User: Which surface of this bacterial BLUF domain-containing protein does the nanobody cover?

Target: MHSYTDTSRLRGRAVLYRLIYAAETVGSTGASTLSLAQILGAATVNNRRDNITSAVMFHDGWCLQGIEGSRQDVDRLMRRIRDDRRLNNIRIVSDKPVAERRFPEPMGLCDDPCAMMKAIGLTNMAQITAYHADRIVELKQAA

Starting nanobody: DVQLVESGGGLVQPGGSLRLSCAASESISNILFLAWYRQGPGEQRELVAVITSSGKTDYADSVKGRFTISRDNAKNMVYLLMSNLRPEDTAVYYCNRVAREPWGQGTQVTVSS

The two are predicted to dock like this:
Amino acid sequence: MHSYTDTSRLRGRAVLYRLIYAAETVGSTGASTLSLAQILGAATVNNRRDNITSAVMFHDGWCLQGIEGSRQDVDRLMRRIRDDRRLNNIRIVSDKPVAERRFPEPMGLCDDPCAMMKAIGLTNMAQITAYHADRIVELKQAA
Amino acid sequence: DVQLVESGGGLVQPGGSLRLSCAASESISNILFLAWYRQGPGEQRELVAVITSSGKTDYADSVKGRFTISRDNAKNMVYLLMSNLRPEDTAVYYCNRVAREPWGQGTQVTVSS
């Protein structure tokens, strides 16, 4: 019988999580190309430091973001997100352990949110569910 | 890792024009955002112009109507055409994939009478 230390050896691998949230944006947040570039710039620096990969979509006054990392890193980022005055009415759509990262960048942007909304069959981001979130993740994987 | 090298800076009189170039080491066709930043003496680096892979552009208010960003995917180049230059445009200009480390050396633009 192997000891508990042998079977419990977590060789430096933290359990990976994917959290997806939806939020309303304040003002022109995410509406202009300049604001998008500024958001991505800041998020890229911070997320790389924190071993976070993520993807974001801005559509019709809404932000949808998926976040991947360890439990601690994801929770720390979510505390900053909840304090961000550019976002209101934040709702966690899903939060679950995953086997692998699906987002290749610290902060990737969906460049055609209208097409994505059509592809998942959603007309109003306020009505997004975990089912829609899973479909978005699958569609970003498919060629 | 895409390397971006800035060039084309120099000394120019107020009201003059200058075109900056940014050469990429790899294809830029699939890079969603390419941008020009600038950093004046004692100032933080600021985003002045951005262009998407589809060619959509946007500008900081301080340069709107005077600066034009463009990209040439076939040559792996990004350009910043600066017109009607003012002394306050004096800065080191950087080309970047939207705040990605490492930054290049930049190219100095000095607007002086």
């Amino acid at each position: 019988m192997h000891s508990y230390t042998d079977t419990s050896r977590l060789r430096g691998r933290a359990v990976l999580y994917r959290l997806i949230y939806a939020a309303e944006t304040v003002g022109s947040t995410g509406a202009s190309t300049l604001s998008l570039a500024q958001i991505l710039g800041a998020a890229t620096v911070n997320n790389r430091r924190d071993n976070i990969t993520s993807a974001v979509m801005f559509h019709d006054g809404w932000c949808l973001q998926g976040i991947e990392g360890s439990r601690q890193d994801v929770d720390r980022l979510m505390r900053r997100i909840r304090d961000d005055r550019r976002l209101n009415n934040i709702r966690i759509v899903s939060d679950k352990p995953v086997a692998e990262r699906r987002f290749p960048e610290p902060m990737g942007l969906c460049d055609d949110p209208c097409a994505m909304m059509k592809a998942i069959g959603l007309t109003n981001m306020a009505q997004i569910t975990a089912y829609h979130a899973d479909r978005i993740v699958e569609l970003k994987q498919a060629a | 890792d895409v390397q971006l090298v800035e060039s084309g800076g120099g000394l120019v009189q107020p009201g003059g024009s200058l075109r900056l170039s940014c050469a990429a080491s790899e294809s830029i066709s699939n890079i969603l955002f390419l941008a020009w930043y600038r950093q004046g003496p004692g100032e933080q680096r600021e985003l002045v112009a951005v262009i998407t892979s589809s060619g959509k552009t946007d500008y900081a208010d301080s340069v709107k109507g005077r600066f034009t960003i463009s990209r040439d995917n076939a040559k792996n180049m990004v350009y910043l055409l600066m017109s009607n230059l003012r002394p306050e445009d004096t800065a080191v200009y950087y080309c970047n994939r939207v705040a990605r480390e490492p930054w290049g050396q930049g190219t100095q633009v000095t607007v002086s009478s």

Expert: It covers a helical stretch of the target, including Thr33, Leu34, Ala37 and Leu40, and the loop around Leu109. Numbering is sequential along each chain, with no antibody scheme. Structures and effects are all judged by computation, without laboratory measurement.

User: Binder Leu32 in CDR1 rests against target Leu109, while Thr52 and Tyr59 in CDR2 graze target Thr33 and Leu34. What do L32I, T52A and Y59V do?

Expert: The mutant ranks about level, so the starting sequence remains the parent. Ile32 trades target Leu109 for a faint contact with Asp111, the other two stay peripheral, and binder Asp58 loses its hydrogen bond to target Thr33. The ranking does not reflect these losses.

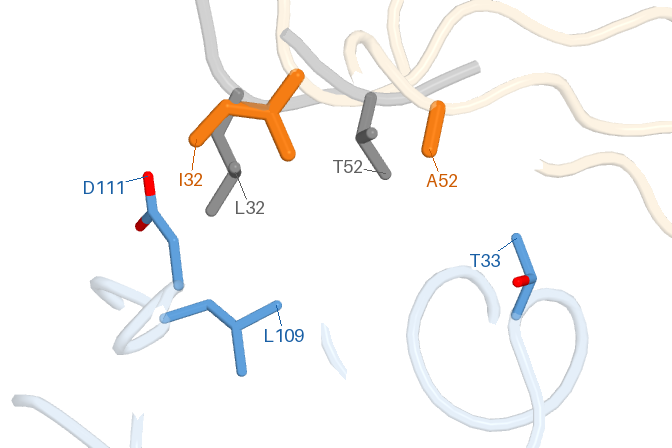
L32I and T52A near target Thr33, Leu109 and Asp111, with old side chains gray, new ones orange and target residues blue. Each close-up shows one of several predicted models, with close polar atoms joined by dashes; the text counts only contacts that most of the models share.

User: What about F33M? This CDR1 phenylalanine contacts target Thr33, Leu36, Leu40 and Leu109.

Expert: It is expected to enhance affinity, and the mutant becomes the parent sequence. Met33 contacts target Thr33, Ala37 and Leu109. Binder Leu32 gains a backbone hydrogen bond to target Asp111, Arg97 a salt bridge to Asp111, and Asp58 a hydrogen bond to Ser32. Binder Arg100 also escapes the like charge of target Arg48. Although some nonpolar contacts go, flexible methionine may let the surfaces settle together better than a rigid ring does.

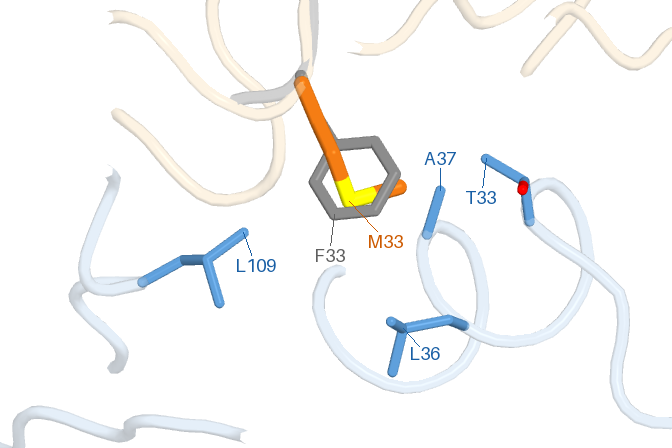
F33M with target Thr33, Leu36, Ala37 and Leu109, the old binder laid onto the new pose.

User: Binder Asn30 in CDR1 only brushes target Asp111. How does N30K fare?

Expert: It ranks lower than the parent sequence. Lys30 forms no salt bridge and remains marginal, while binder Ala99 gains a backbone hydrogen bond to target Thr44. The contacts do not explain the drop.

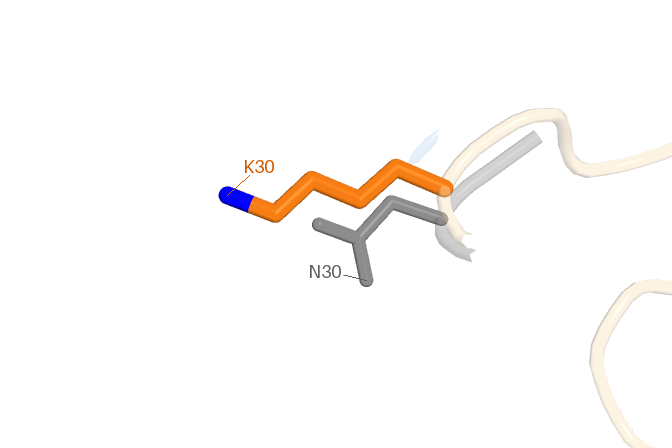
N30K, with no target residue close enough to draw.

User: Suppose N30K comes with V50Q and D58T in CDR2. Binder Val50 lies against target Thr33 and Leu34, and Asp58 hydrogen-bonds to target Ser32 and the Leu34 backbone.

Expert: That mutant is far less likely to bind, by the model, and has no reliable placement. A polar glutamine at a nonpolar contact or disrupted Asp58 bonds could contribute, but neither is isolated.

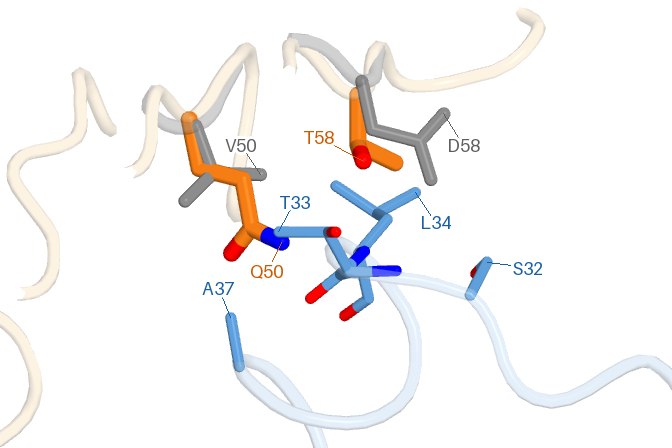
D58T and V50Q laid onto the parent's pose, near target Ser32, Thr33, Leu34 and Ala37.

User: And T52K, where the binder's threonine just reaches target Thr33?

Expert: The calculation disfavors it. Lys52 makes fuller contact with target Thr33, so added contact alone is evidently not enough, and the cause is unclear.

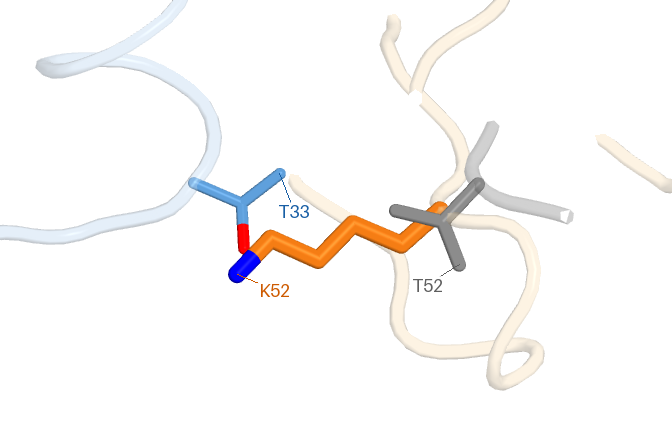
T52K beside target Thr33.

User: In CDR1, Ile28 has no consistent target contact, and Asn30 and Ile31 skim target Asp111. What happens with I28T, N30R and I31S?

Expert: Predicted affinity falls sharply, and the model cannot place the binder with confidence. The two isoleucines may support the loop's shape, though the three effects cannot be separated.

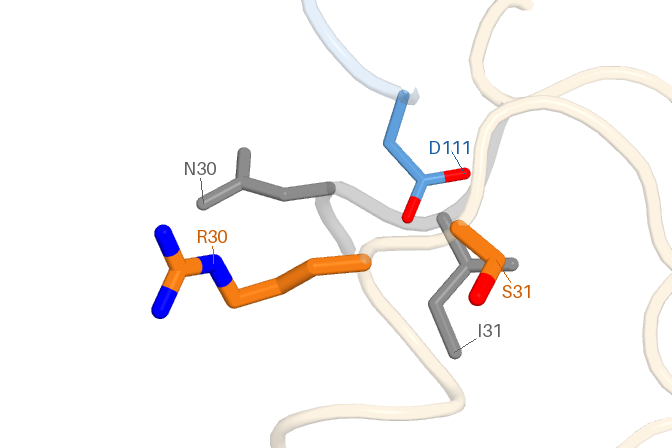
N30R and I31S laid onto the parent's pose, near target Asp111.

User: What does N30W do at that same light contact with target Asp111?

Expert: It ranks far lower, with no dependable pose. Since lysine alone also ranks lower, the small asparagine may suit the loop's conformation in this parent sequence.

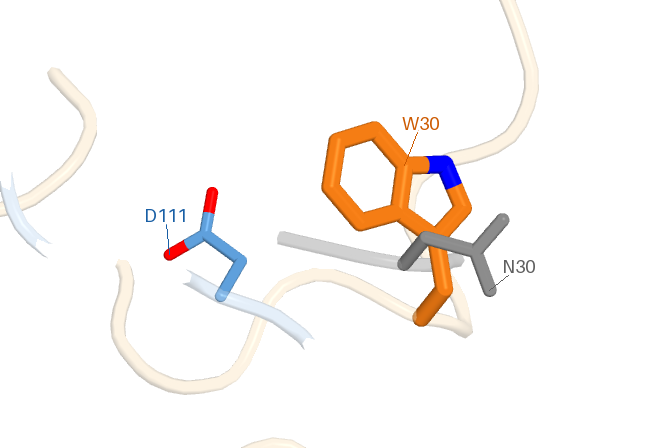
N30W near target Asp111.

User: In CDR3, Val98 contacts target Ala37 and Leu40, and Ala99 contacts Leu40 and Met107. Arg100 pairs with target Glu105 and hydrogen-bonds to the Leu109 backbone. What about V98Y, A99M and R100F?

Expert: The calculation strongly disfavors the trio and finds no convincing complex. Larger residues at 98 and 99 may crowd the target helix, and phenylalanine cannot make a salt bridge.

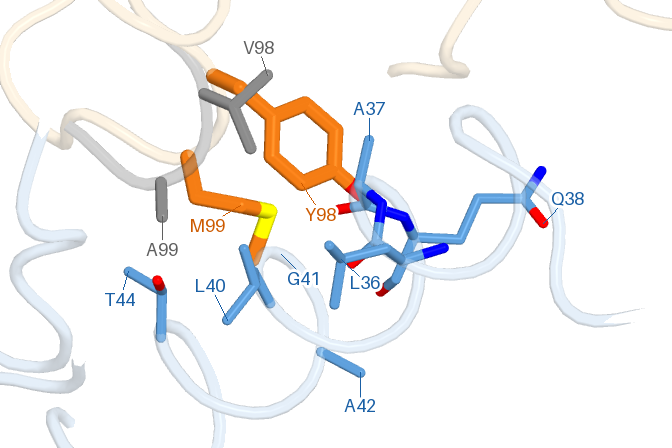
V98Y and A99M laid onto the parent's pose, near target Ala37, Leu40, Gly41 and Thr44.

User: How do I31V, D58G and R100S compare? The old residues respectively graze target Asp111, bond to Ser32 and Leu34, and pair with Glu105.

Expert: This mutant is less likely to bind, by the model. Val31 and Ser100 make no lasting contact, and Gly58 only skims target Thr33 and Leu34. The pose shifts, and binder Leu32 and Arg97 lose their bonds to target Asp111. Losing several polar anchors plausibly outweighs the new nonpolar contacts.

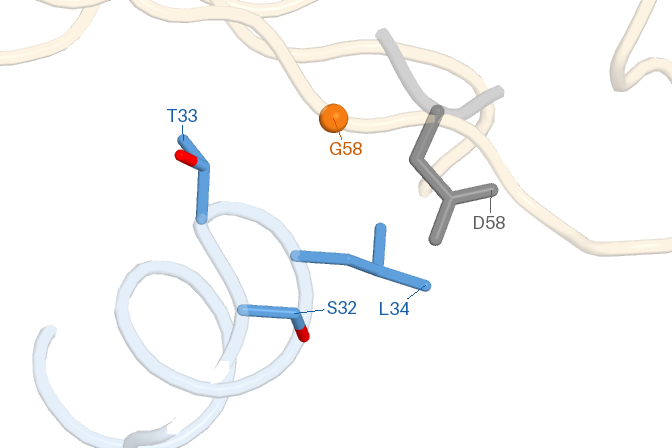
D58G beside target Ser32, Thr33 and Leu34.

User: Binder Leu32 contacts target Leu109 and Asp111, Asp58 bonds to Ser32 and Leu34, and Ala99 meets Leu40 and Met107. What of L32Y, D58V and A99L?

Expert: Together they are expected to reduce affinity greatly, and the binder's position becomes uncertain. Valine lacks aspartate's hydrogen-bonding side chain, and the other two add bulk at existing contacts. Any of them could be responsible.

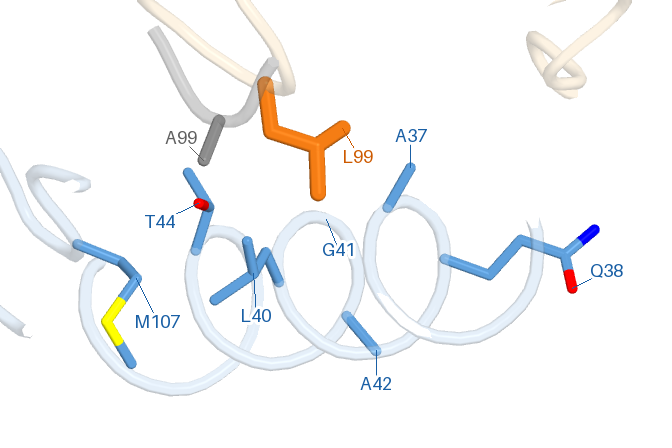
A99L laid onto the parent's pose, near target Leu40, Gly41, Thr44 and Met107.

User: Binder Glu101 in CDR3 forms a salt bridge with target Arg48. What if E101K joins N30I and I31Y, at the two positions brushing target Asp111?

Expert: The mutant ranks much lower, and no trustworthy pose emerges. Lysine would put a positive charge near target Arg48, a plausible penalty, though the CDR1 substitutions may also matter.

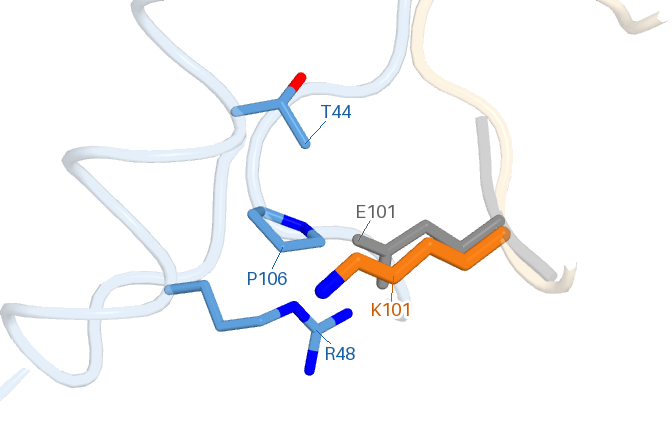
E101K laid onto the parent's pose, near target Thr44, Arg48 and Pro106.

User: And I31F, V98L and R100N? Ile31 lightly meets target Asp111, Val98 sits against Ala37 and Leu40, and Arg100 bonds to Glu105 and Leu109.

Expert: They are disfavored by the calculation. Phe31 has no stable contact, Leu98 keeps both neighbors, and Asn100 hydrogen-bonds to target Arg48. The binder shifts and loses its bonds to target Asp111 and Ser32, which may account for the decline.

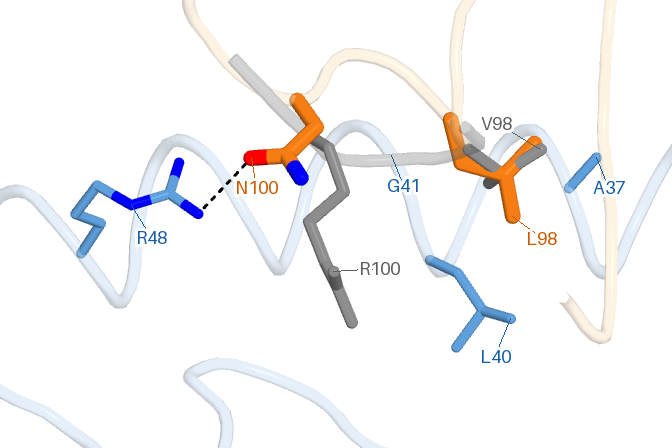
V98L and R100N with target Ala37, Leu40, Gly41 and Arg48, the old binder laid onto the new pose.

User: What does E101G do alone, at the salt bridge with target Arg48?

Expert: By the model, binding becomes far less likely, with no well-defined complex. This single substitution suggests that the charge pair is an anchor, although glycine could also loosen CDR3.

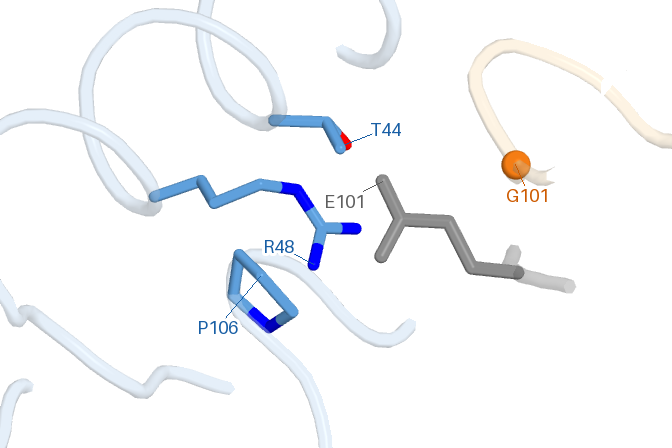
E101G near target Thr44, Arg48 and Pro106.

User: How about L32E, where the binder's leucine touches target Leu109 and Asp111 and bonds to the latter through its backbone?

Expert: A large loss of affinity is expected. Glu32 still touches target Leu109 and hydrogen-bonds to its backbone, but the Asp111 bond disappears. Binder Arg97 switches from target Asp111 to Glu105, and Asp58 loses target Ser32. An acid probably suits this partly nonpolar, partly acidic loop poorly.

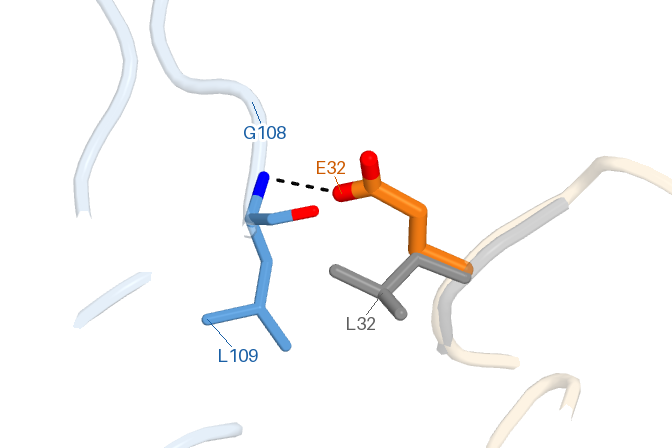
L32E with target Gly108 and Leu109, the old binder laid onto the new pose.

User: And D58E, at the binder aspartate that bonds to target Ser32 and the Leu34 backbone?

Expert: It ranks far lower, and the model settles on no credible arrangement. The charge is unchanged, so length is the likely issue: one extra methylene may carry the carboxylate past its partners.

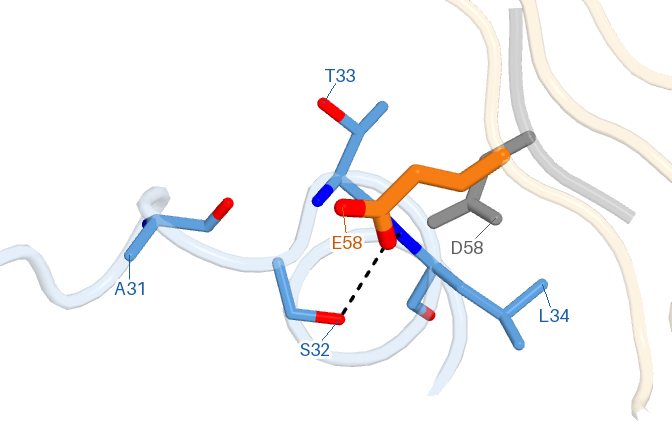
D58E near target Ala31, Ser32, Thr33 and Leu34.

User: What about N30K, T52K and R100H together? Asn30 and Thr52 graze target Asp111 and Thr33, while Arg100 bonds to target Glu105 and Leu109.

Expert: The combination is favored by the calculation and becomes the parent sequence. Lys30 stays marginal, Lys52 lies against target Thr33, and His100 has no persistent contact. Binder Ala99 gains a backbone hydrogen bond to target Thr44, as with N30K alone. Each lysine ranks lower by itself, and R100H never appears alone, so no single substitution earns the credit. The contacts leave the gain unexplained.

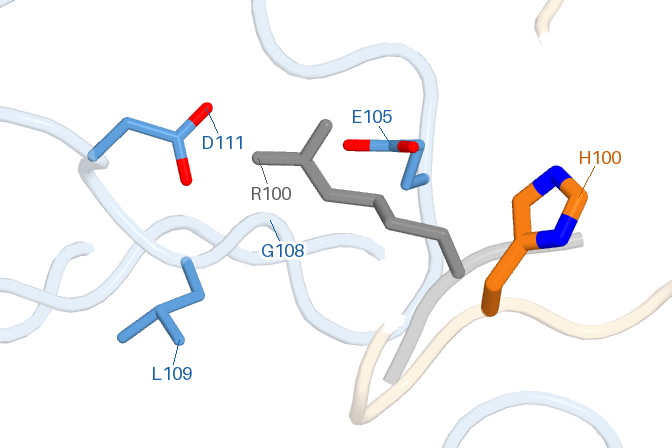
R100H near target Glu105, Gly108, Leu109 and Asp111.

User: Which design ranks highest overall?

Expert: This one, carrying N30K, F33M, T52K and R100H. It ranks far above the start, although its predicted interface is only moderately confident.

Best design: DVQLVESGGGLVQPGGSLRLSCAASESISKILMLAWYRQGPGEQRELVAVIKSSGKTDYADSVKGRFTISRDNAKNMVYLLMSNLRPEDTAVYYCNRVAHEPWGQGTQVTVSS

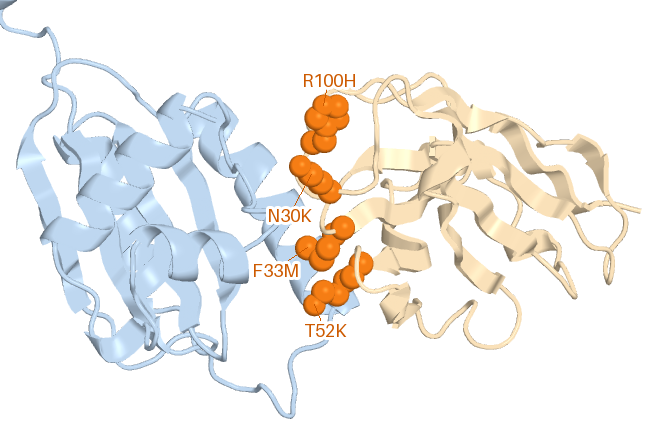
The whole final complex, with the target pale blue, the binder pale orange and side chains that differ from the start as orange spheres.

User: What does this target want from a binder?

Expert: The predictions favor a nonpolar center with modestly sized side chains. Binder Met33, Val50, Val98, Ala99 and framework Leu47 cover the target helix from Thr33 to Leu40, and Leu32 meets target Leu109. Methionine is preferred to phenylalanine at 33.

Around that center, they favor well-placed polar partners: the short acid Asp58 for target Ser32 and the neighboring backbone, Glu101 for target Arg48, and Arg97 with the Leu32 backbone for target Asp111. The salt bridge from binder Arg100 is dispensable in at least one combination, and the lysines at 30 and 52 are favored only when combined with His100.

The predictions argue against an acid at binder position 32, tryptophan at 30, a longer acid at 58 and loss of the acid at 101. Added bulk at 98 and 99 also looks unfavorable, though that evidence comes only from combined substitutions.